Engineer: How can an antibody cover exposed hydrophobic side chains while satisfying the charges and loop backbone beside them? That is the problem at this site on the ParE-like toxin domain-containing protein from Acidithiobacillus caldus.

The target: MCILPHAALRKKAENALLGIIRDGQPYTAFSGKRMGYDRRIISVPIGRGWRLLLKEREDKSKVVLSLLSHESYNRARPR

The starting Fv: VH: EVQLVESGGGLVQPGGSLRLSCAASGFNPNLNTVHWVRQAPGKGLEWVAATNPIFGFTTYADSVKGRFTISADTSKNTAYLQMNSLRAEDTAVYYCARSEGFFSLLIAYWGQGTLVTVSS VL: DIQMTQSPSSLSASVGDRVTITCRASQSIDDYLAWYQQKPGKAPKLLIYSASTLQSGVPSRFSGSRSGTDFTLTISSLQPEDFATYYCQQYDDSVTFGQGTKVEIK

Here is the predicted structure of the unmutated complex.
């Protein structure tokens, strides 16, 4: 069974994403951080239990990878 | 102008399989959640499955879990519903539907529907 | 699972009548409730989302409201083209439809 965040959290994630990719805001304005295991990956915290993952492409554009719970996020990382 | 076109419906025997397709045209890149919603003759709407490749989730109604598989091919703007082990109660018009936004579940766009009849 | 209980199952009304349809959610869904209209042989059409926000192109005689987990669709003055079946749908953590309300001509 897939666990989905409530619509309010999904809206918060969408606002962060649009702020970064559409409006050109720095990901650090949303407390985003680059990952140590792959510096092209940016993790943006969404509420207390979720992370928005972005990937920076060679042309410096950013694309969405996923929106994950903290539990799924920890399992997906190479650690 | 977003248009969704389903195909693949038809008559199939109980226990059989069928694959539905949903092609999107007039594409808006923010139409990322794909739904299948069915309606048995004379009955209400029943949500069947959803997938969002960007969000990375796939969910199913309990009534179809284990028998149906939803998927999407973003390079072709096409979604699919693989239906296995079909039963008479799966007889319905199947609608493809899409949500606007990256993580939304609000259904904003509907196809015309394709009829699936499961009968001996 | 969130249940959506829609009432009435059907109603008969005349052109010009004020029509009210209700849905109750089995738990809080905040404002994440949509209303759809469906005519025979056609796909559903989105009327209202976020409980009370009118979709573009939908006549202003349609309105939605919320009180807690109770949601109401109102048609202020029924028109001939409004005879259809109406569905509520929650979209908070999943997708669930109400059973539908058929609005028939009296």
């Amino acid at each position: 069974m897939c666990i989905l965040p409530h619509a309010a959290l999904r809206k918060k994630a969408e606002n962060a994403l649009l702020g970064i990719i559409r409006d050109g805001q720095p990901y650090t304005a949303f407390s985003g951080k680059r990952m140590g295991y792959d510096r092209r990956i940016i993790s943006v915290p969404i509420g207390r239990g979720w992370r928005l993952l972005l990937k920076e492409r060679e042309d410096k554009s950013k694309v969405v990878l996923s929106l994950l719970s903290h539990e799924s996020y920890n399992r997906a990382r190479p650690r | 102008e977003v248009q969704l076109v389903e195909s693949g419906g038809g008559l199939v025997q109980p226990g059989g399989s069928l694959r539905l397709s949903c092609a999107a045209s007039g594409f808006n890149p923010n139409l990322n959640t794909v739904h299948w919603v069915r309606q048995a003759p004379g009955k209400g709407l029943e949500w069947v499955a959803a997938t969002n490749p960007i969000f990375g989730f796939t969910t199913y109604a309990d009534s179809v879990k284990g028998r149906f598989t939803i998927s999407a091919d973003t390079s072709k703007n096409t979604a699919y519903l693989q239906m296995n082990s079909l039963r008479a109660e799966d007889t319905a018009v199947y609608y493809c539907a899409r949500s606007e936004g990256f993580f939304s579940l609000l259904i904003a766009y509907w196809g015309q529907g394709t009829l699936v009849t499961v009968s001996s | 699972d969130i249940q959506m209980t829609q009432s009435p199952s059907s109603l008969s009304a005349s052109v010009g009548d004020r029509v009210t349809i209700t849905c109750r959610a089995s738990q809080s869904i905040d404002d994440y409730l949509a209303w759809y209209q469906q005519k025979p042989g056609k796909a559903p059409k989105l009327l209202i989302y976020s409980a009370s926000t009118l979709q573009s192109g939908v006549p202003s005689r349609f309105s939605g409201s919320r009180s807690g987990t109770d949601f109401t669709l109102t048609i202020s003055s029924l028109q001939p083209e409004d005879f259809a079946t109406y569905y509520c749908q929650q979209y908070d953590d999943s997708v669930t439809f109400g059973q539908g309300t058929k609005v028939e001509i009296k």

Analyst: Every structure and outcome here is predicted, and none is measured. H: and L: mark heavy and light chain residues, while target residues have no prefix. Numbering is sequential along each chain.

Engineer: What does H:T59M + H:S104R + H:L105I do?

Analyst: H:T59 rests on C2, H:S104 grazes R10 and E14, and H:L105 lies against R10. The mutant is computed to be strongly unfavorable. No reliable pose emerges, possibly because the added arginine repels R10.

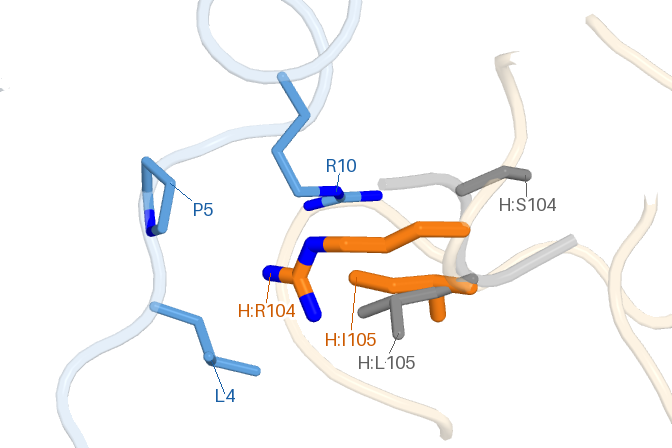
H:S104R + H:L105I overlaid on the earlier pose near L4, P5 and R10, with old side chains gray, new ones orange and target residues blue. These views use one predicted model apiece and draw its polar contacts as dashes; the text follows the consensus of the predictions, so the two can differ.

Engineer: And H:N52Y + L:D93Y?

Analyst: H:N52 has no lasting contact, while L:D93 touches H6. This pair is computed to be very unfavorable. It cannot be placed confidently, so contacts offer no explanation.

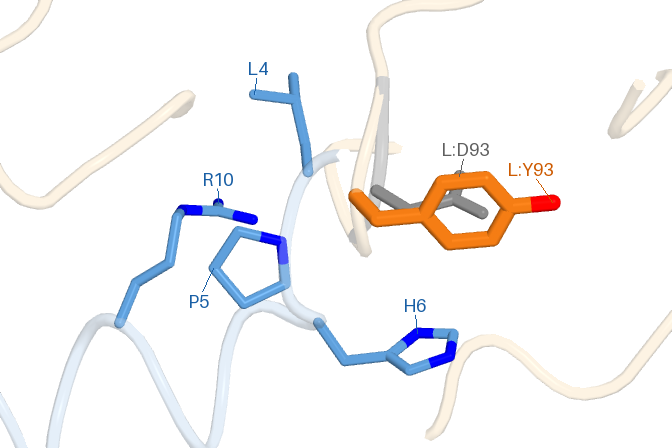
L:D93Y overlaid near P5, H6 and R10.

Engineer: What about H:L105D + L:Y32E + L:D92M?

Analyst: H:L105 meets R10, L:Y32 covers A7 and A8, and L:D92 hydrogen-bonds with H6, A7 and R10. The result is computed to be highly unfavorable. The pose is uncertain, but lost packing and aspartate hydrogen bonds may contribute.

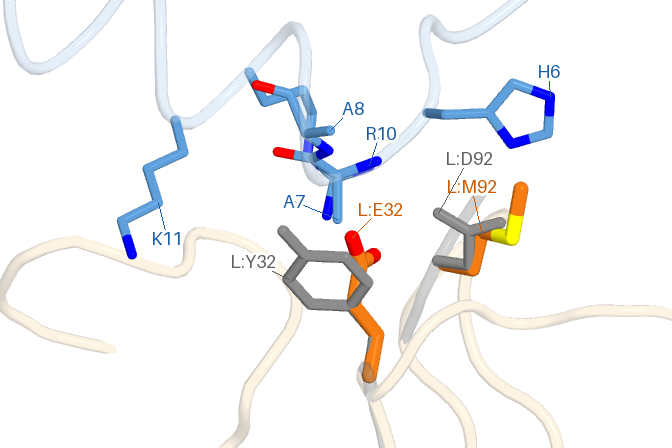
L:Y32E + L:D92M overlaid near H6, A7 and A8.

Engineer: How does H:N52Y + H:F57N fare?

Analyst: In CDR-H2, H:N52 lacks a steady partner and H:F57 leans on L4. The pair is computed to be favorable and becomes the best design so far. The pose shifts: H:Y52 packs against I3 and L67, H:N57 hydrogen-bonds to the backbones of C2 and L67, and H:F55 trades P5 and R10 for L52, V64 and S66. A small amide probably suits that backbone, although neither edit is isolated.

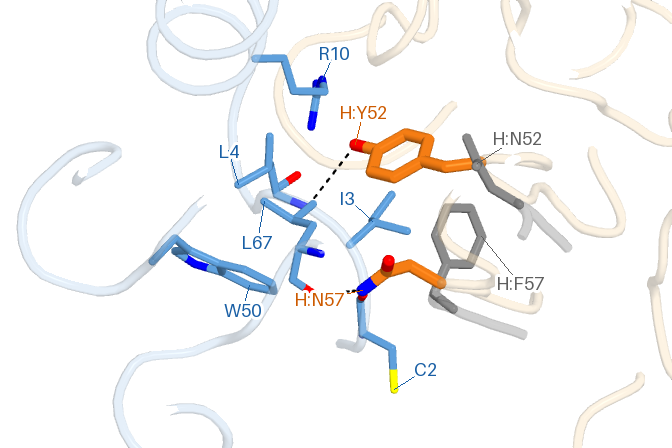
H:N52Y + H:F57N beside C2, I3, L4 and L67.

Engineer: What about H:V34A + H:I54L?

Analyst: H:V34 makes no steady contact, and H:I54 sits on V64. These edits are computed to be favorable and carry forward. H:A34 remains unengaged and H:L54 only brushes L17 and V64, so contacts do not explain the gain.

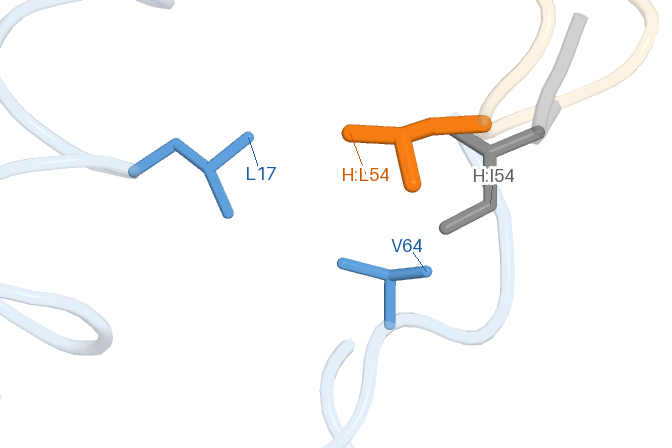
H:I54L beside L17 and V64.

Engineer: And H:F102W + H:F103W?

Analyst: Both CDR-H3 rings cover E14 and L17 on the target helix. H:F102 also reaches L18, and H:F103 reaches L4, R10, A13 and L67. Enlarging both is computed to be strongly unfavorable. No dependable pose remains, suggesting that two indoles are too bulky here.

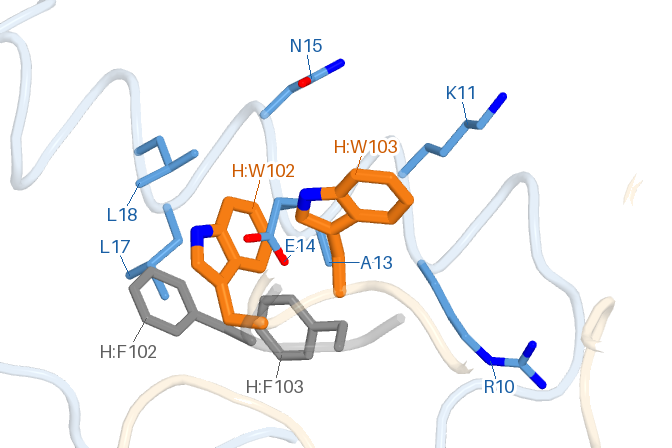
H:F102W + H:F103W overlaid near E14, L17 and L18.

Engineer: What happens with H:F102I + H:S104V + L:S94D?

Analyst: H:F102 covers E14, L17 and L18. Both serines graze R10, and H:S104 also grazes E14. The combination is computed to be very unfavorable. Its placement is unresolved, and isoleucine may fail to replace the ring's broad face.

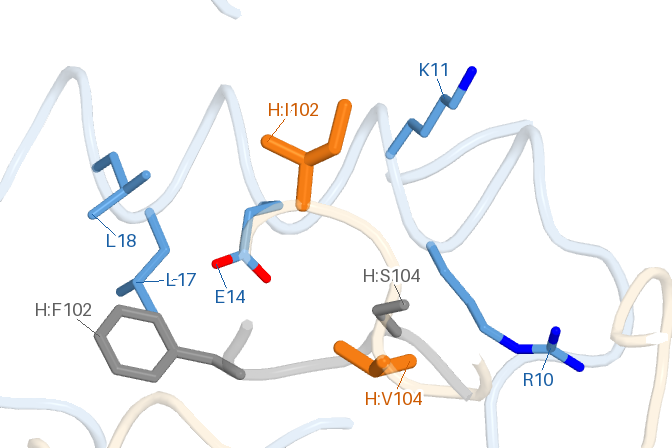
H:F102I + H:S104V overlaid near R10, E14 and L17.

Engineer: And H:T58V + L:Y32L?

Analyst: H:T58 hydrogen-bonds to the M1 backbone, and L:Y32 lies against A7 and K11. This mutant is computed to be highly unfavorable. Without a trustworthy pose, the lost hydroxyls and ring are only possible causes.

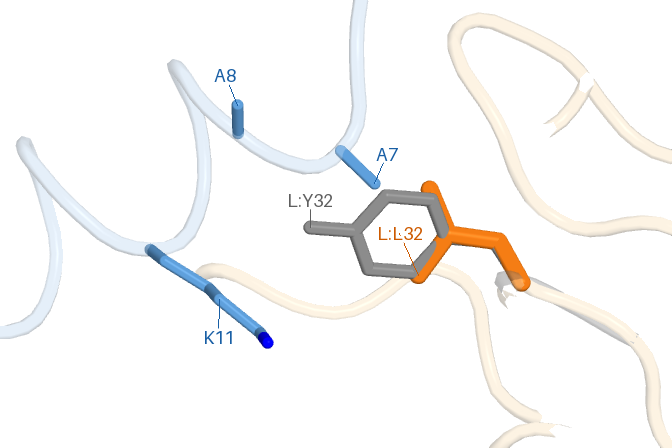
L:Y32L overlaid near A7, A8 and K11.

Engineer: What does H:L31Y + L:D93Y + L:S94Y do?

Analyst: H:L31 has no regular partner, L:D93 skims P5 and R10, and L:S94 skims R10. The three tyrosines are computed to be favorable and join the best design so far. H:Y31 hydrogen-bonds to E14 and touches L18. L:Y93 covers P5 and H6, while L:Y94 covers C2, I3 and P5 and shares a backbone hydrogen bond with P5. The rings probably extend packing where smaller side chains fall short. Both H:N52Y and L:D93Y are now kept despite their earlier result, so context apparently matters.

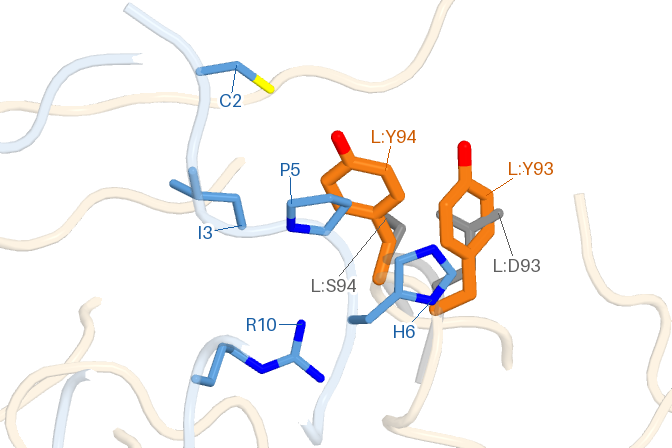
L:D93Y + L:S94Y beside C2, I3, P5 and H6.

Engineer: How about H:Y52L + H:F103Y?

Analyst: H:Y52 touches I3 and L67 and hydrogen-bonds to the L4 backbone, while H:F103 bridges the helix and L67. The change is computed to be strongly unfavorable. H:L52 keeps only I3, H:Y103 loses L4 and L17, and H:Y31 disengages. Leucine's side chain cannot hydrogen-bond, and the added hydroxyl may fit poorly among the target's leucines.

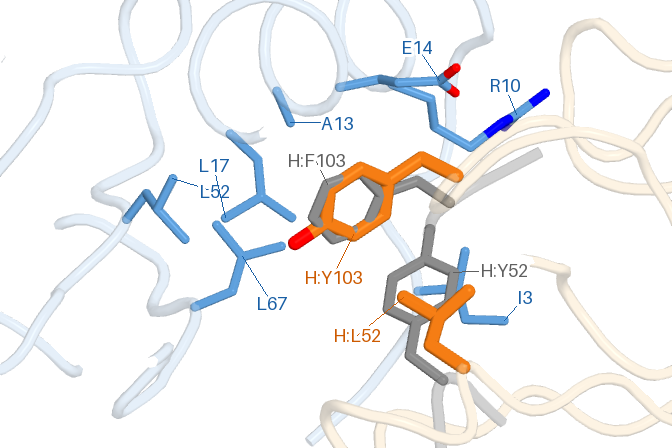
H:Y52L + H:F103Y beside I3, L17 and L67.

Engineer: And H:N32S + H:P53V?

Analyst: Neither residue steadily touches the target. The mutant is computed to be neutral and is not kept. The replacements also make no lasting contact, and losing H:Y31's packing with L18 and H:N57's with C2 seems to cost little.

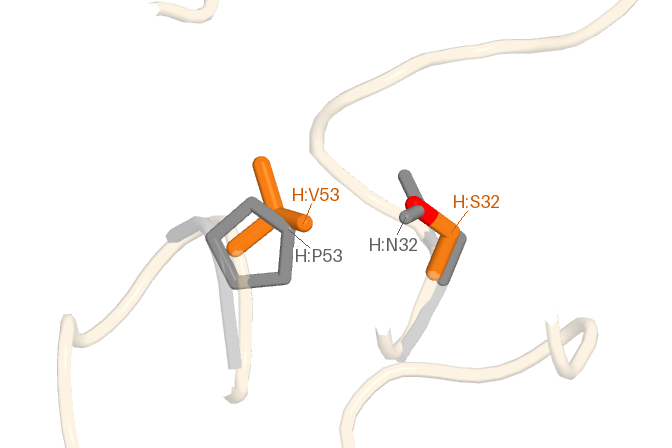
H:N32S + H:P53V, with no target residue close enough to draw.

Engineer: What about H:Y31E + H:Y52S + H:L54I?

Analyst: H:Y31 engages E14 and L18, H:Y52 engages I3, L4 and L67, and H:L54 meets V64. Together the edits are computed to be very unfavorable. H:E31 gains a salt bridge with R22 and H:I54 retains V64, but H:S52 merely grazes I3 and H:N57 releases L67. The salt bridge apparently cannot repay the lost contacts.

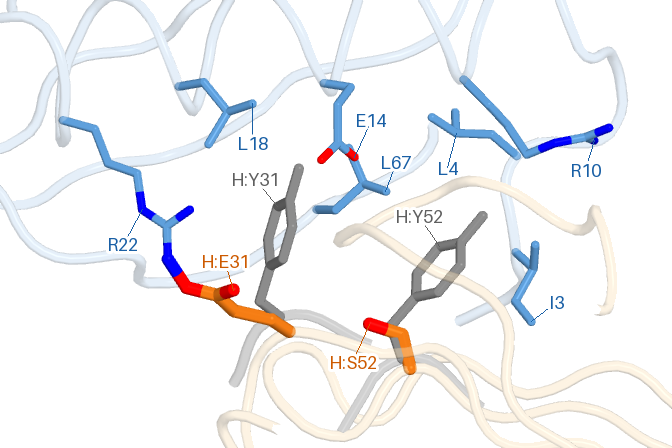
H:Y31E + H:Y52S beside I3, E14, R22 and L67.

Engineer: How does H:N57F + H:F102Y + L:Y91E fare?

Analyst: H:N57 bonds to the C2 and L67 backbones, H:F102 covers the helix, and L:Y91's backbone bonds to R10. This set is computed to be highly unfavorable. H:Y102 preserves its contacts and L:E91 adds a salt bridge with R10, but H:F57 loses both hydrogen bonds, H:Y31 disengages and H:Y52 leaves L67. Packing alone may be a poor substitute for the amide.

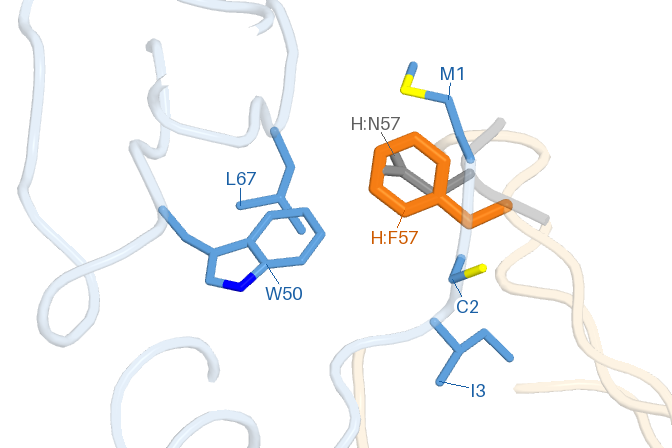
H:N57F beside M1, C2, I3 and L67.

Engineer: And L:D92F + L:Y93F?

Analyst: L:D92 hydrogen-bonds with A7 and R10, and L:Y93 covers P5 and H6. The pair is computed to be strongly unfavorable. Both residues land elsewhere, L:F92 at S66, L68 and A76, and L:F93 at L65. Losing aspartate's bond to the A7 backbone may help unseat CDR-L3.

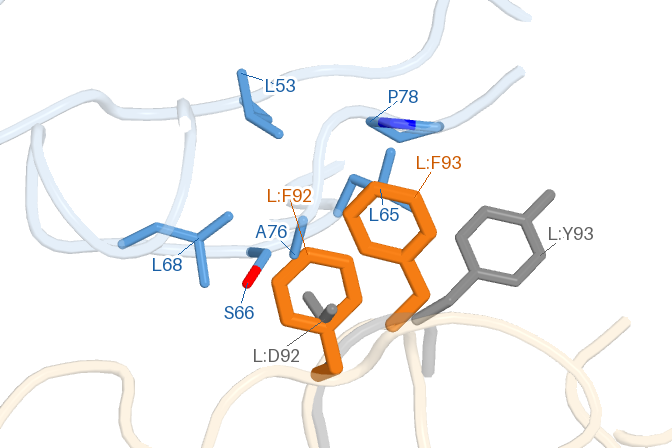
L:D92F + L:Y93F near L65, S66 and L68, with the old binder overlaid on the new pose.

Engineer: What about H:P53V + H:A108L?

Analyst: Neither has a steady target partner. The effect is computed to be negligible, so the best design so far stands. Both replacements stay unengaged, which probably explains it.

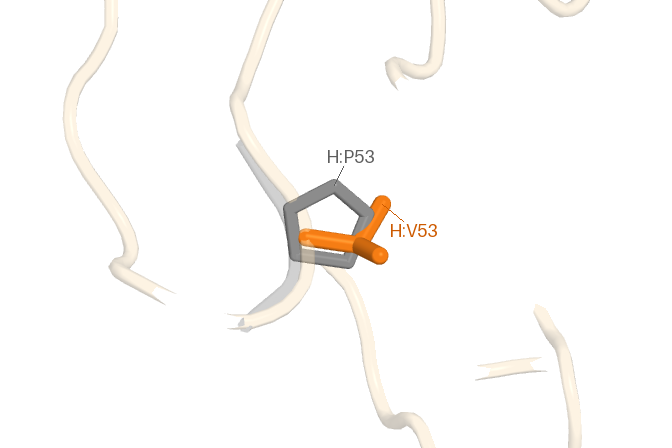
H:P53V, with no target residue in drawing range.

Engineer: And H:N32S + H:A108L?

Analyst: Again, neither makes lasting contact. This mutant is computed to be about neutral and is set aside. No contacts appear, consistent with positions outside the interface.

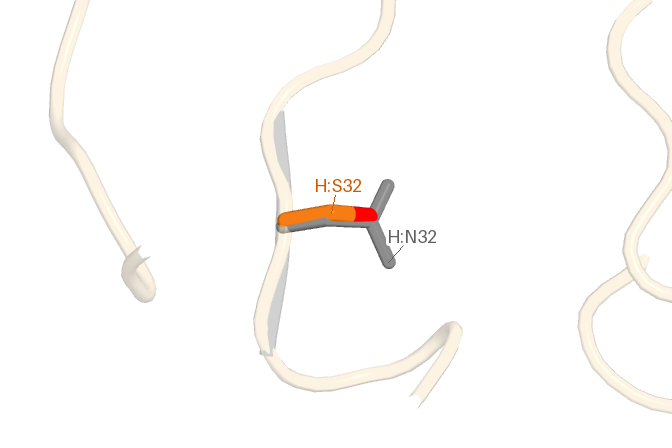
H:N32S, with no target residue near enough to show.

Engineer: What does H:G101R + H:F103W + H:L105S do?

Analyst: H:G101 brushes E14, H:F103 bridges the helix and L67, and H:L105 touches I3 and R10. The trio is computed to be very unfavorable. No convincing pose results, perhaps because of crowding and lost leucine packing.

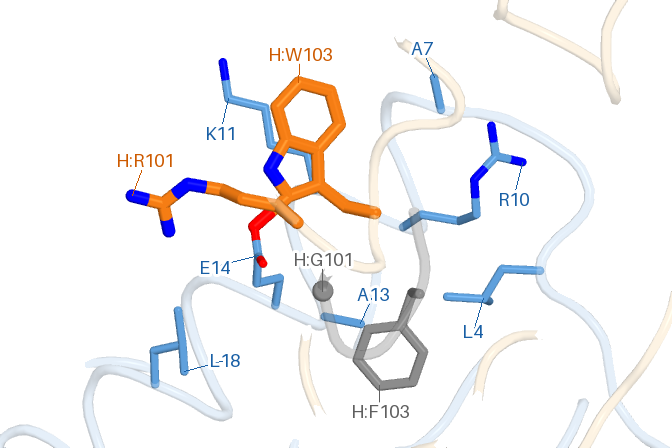
H:G101R + H:F103W near R10, A13 and E14.

Engineer: How about H:L54T + H:F103Y?

Analyst: H:L54 rests on V64, and H:F103's partners include L17 and L67. These edits are computed to be strongly unfavorable. H:T54 scarcely reaches V64, and both H:Y103 and H:F55 lose L17. Added hydroxyls probably suit this nonpolar patch poorly.

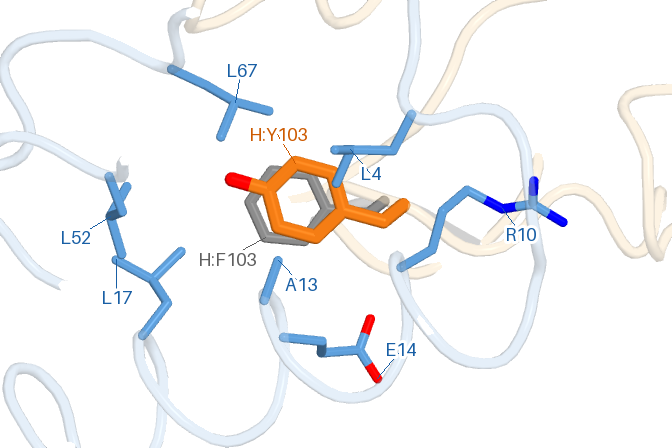
H:F103Y beside A13, L17, L52 and L67.

Engineer: Which design is best overall?

Analyst: It carries H:L31Y + H:V34A + H:N52Y + H:I54L + H:F57N + L:D93Y + L:S94Y. Against the start, it is computed to be strongly favorable, with a confidently predicted interface.

Its sequence: VH: EVQLVESGGGLVQPGGSLRLSCAASGFNPNYNTAHWVRQAPGKGLEWVAATYPLFGNTTYADSVKGRFTISADTSKNTAYLQMNSLRAEDTAVYYCARSEGFFSLLIAYWGQGTLVTVSS VL: DIQMTQSPSSLSASVGDRVTITCRASQSIDDYLAWYQQKPGKAPKLLIYSASTLQSGVPSRFSGSRSGTDFTLTISSLQPEDFATYYCQQYDYYVTFGQGTKVEIK

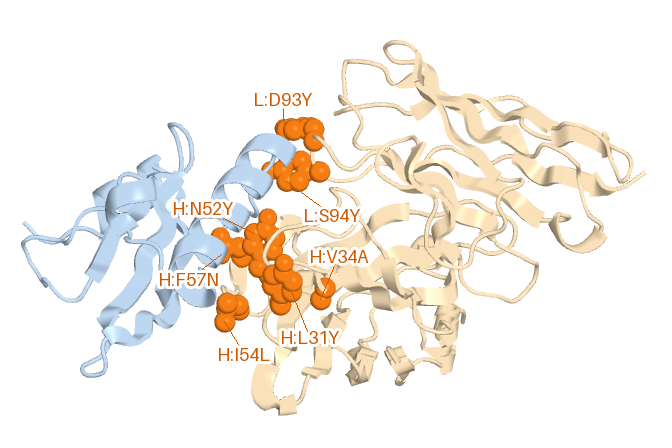
The final complex, with the target pale blue, the binder pale orange and changed side chains as orange spheres.

Engineer: So what does this target want from a binder?

Analyst: The predictions favor aromatic packing combined with hydrogen bonds to the target's backbone. H:F102 and H:F103 cover the helix around E14 and L17, flanked by H:Y31, while hydrophobic H:L54 and H:F55 cover the strand around V64. The N-terminal loop takes tyrosine rings from H:Y52, L:Y93 and L:Y94, and hydrogen bonds from the short polar H:N57 and L:D92.

Because edits come in groups, individual preferences remain inferences. Still, the predictions argue against enlarging H:F103 or giving it a hydroxyl, shrinking H:Y52, making H:N57 or L:D92 hydrophobic, adding arginine to CDR-H3, and trading tyrosines for salt bridges.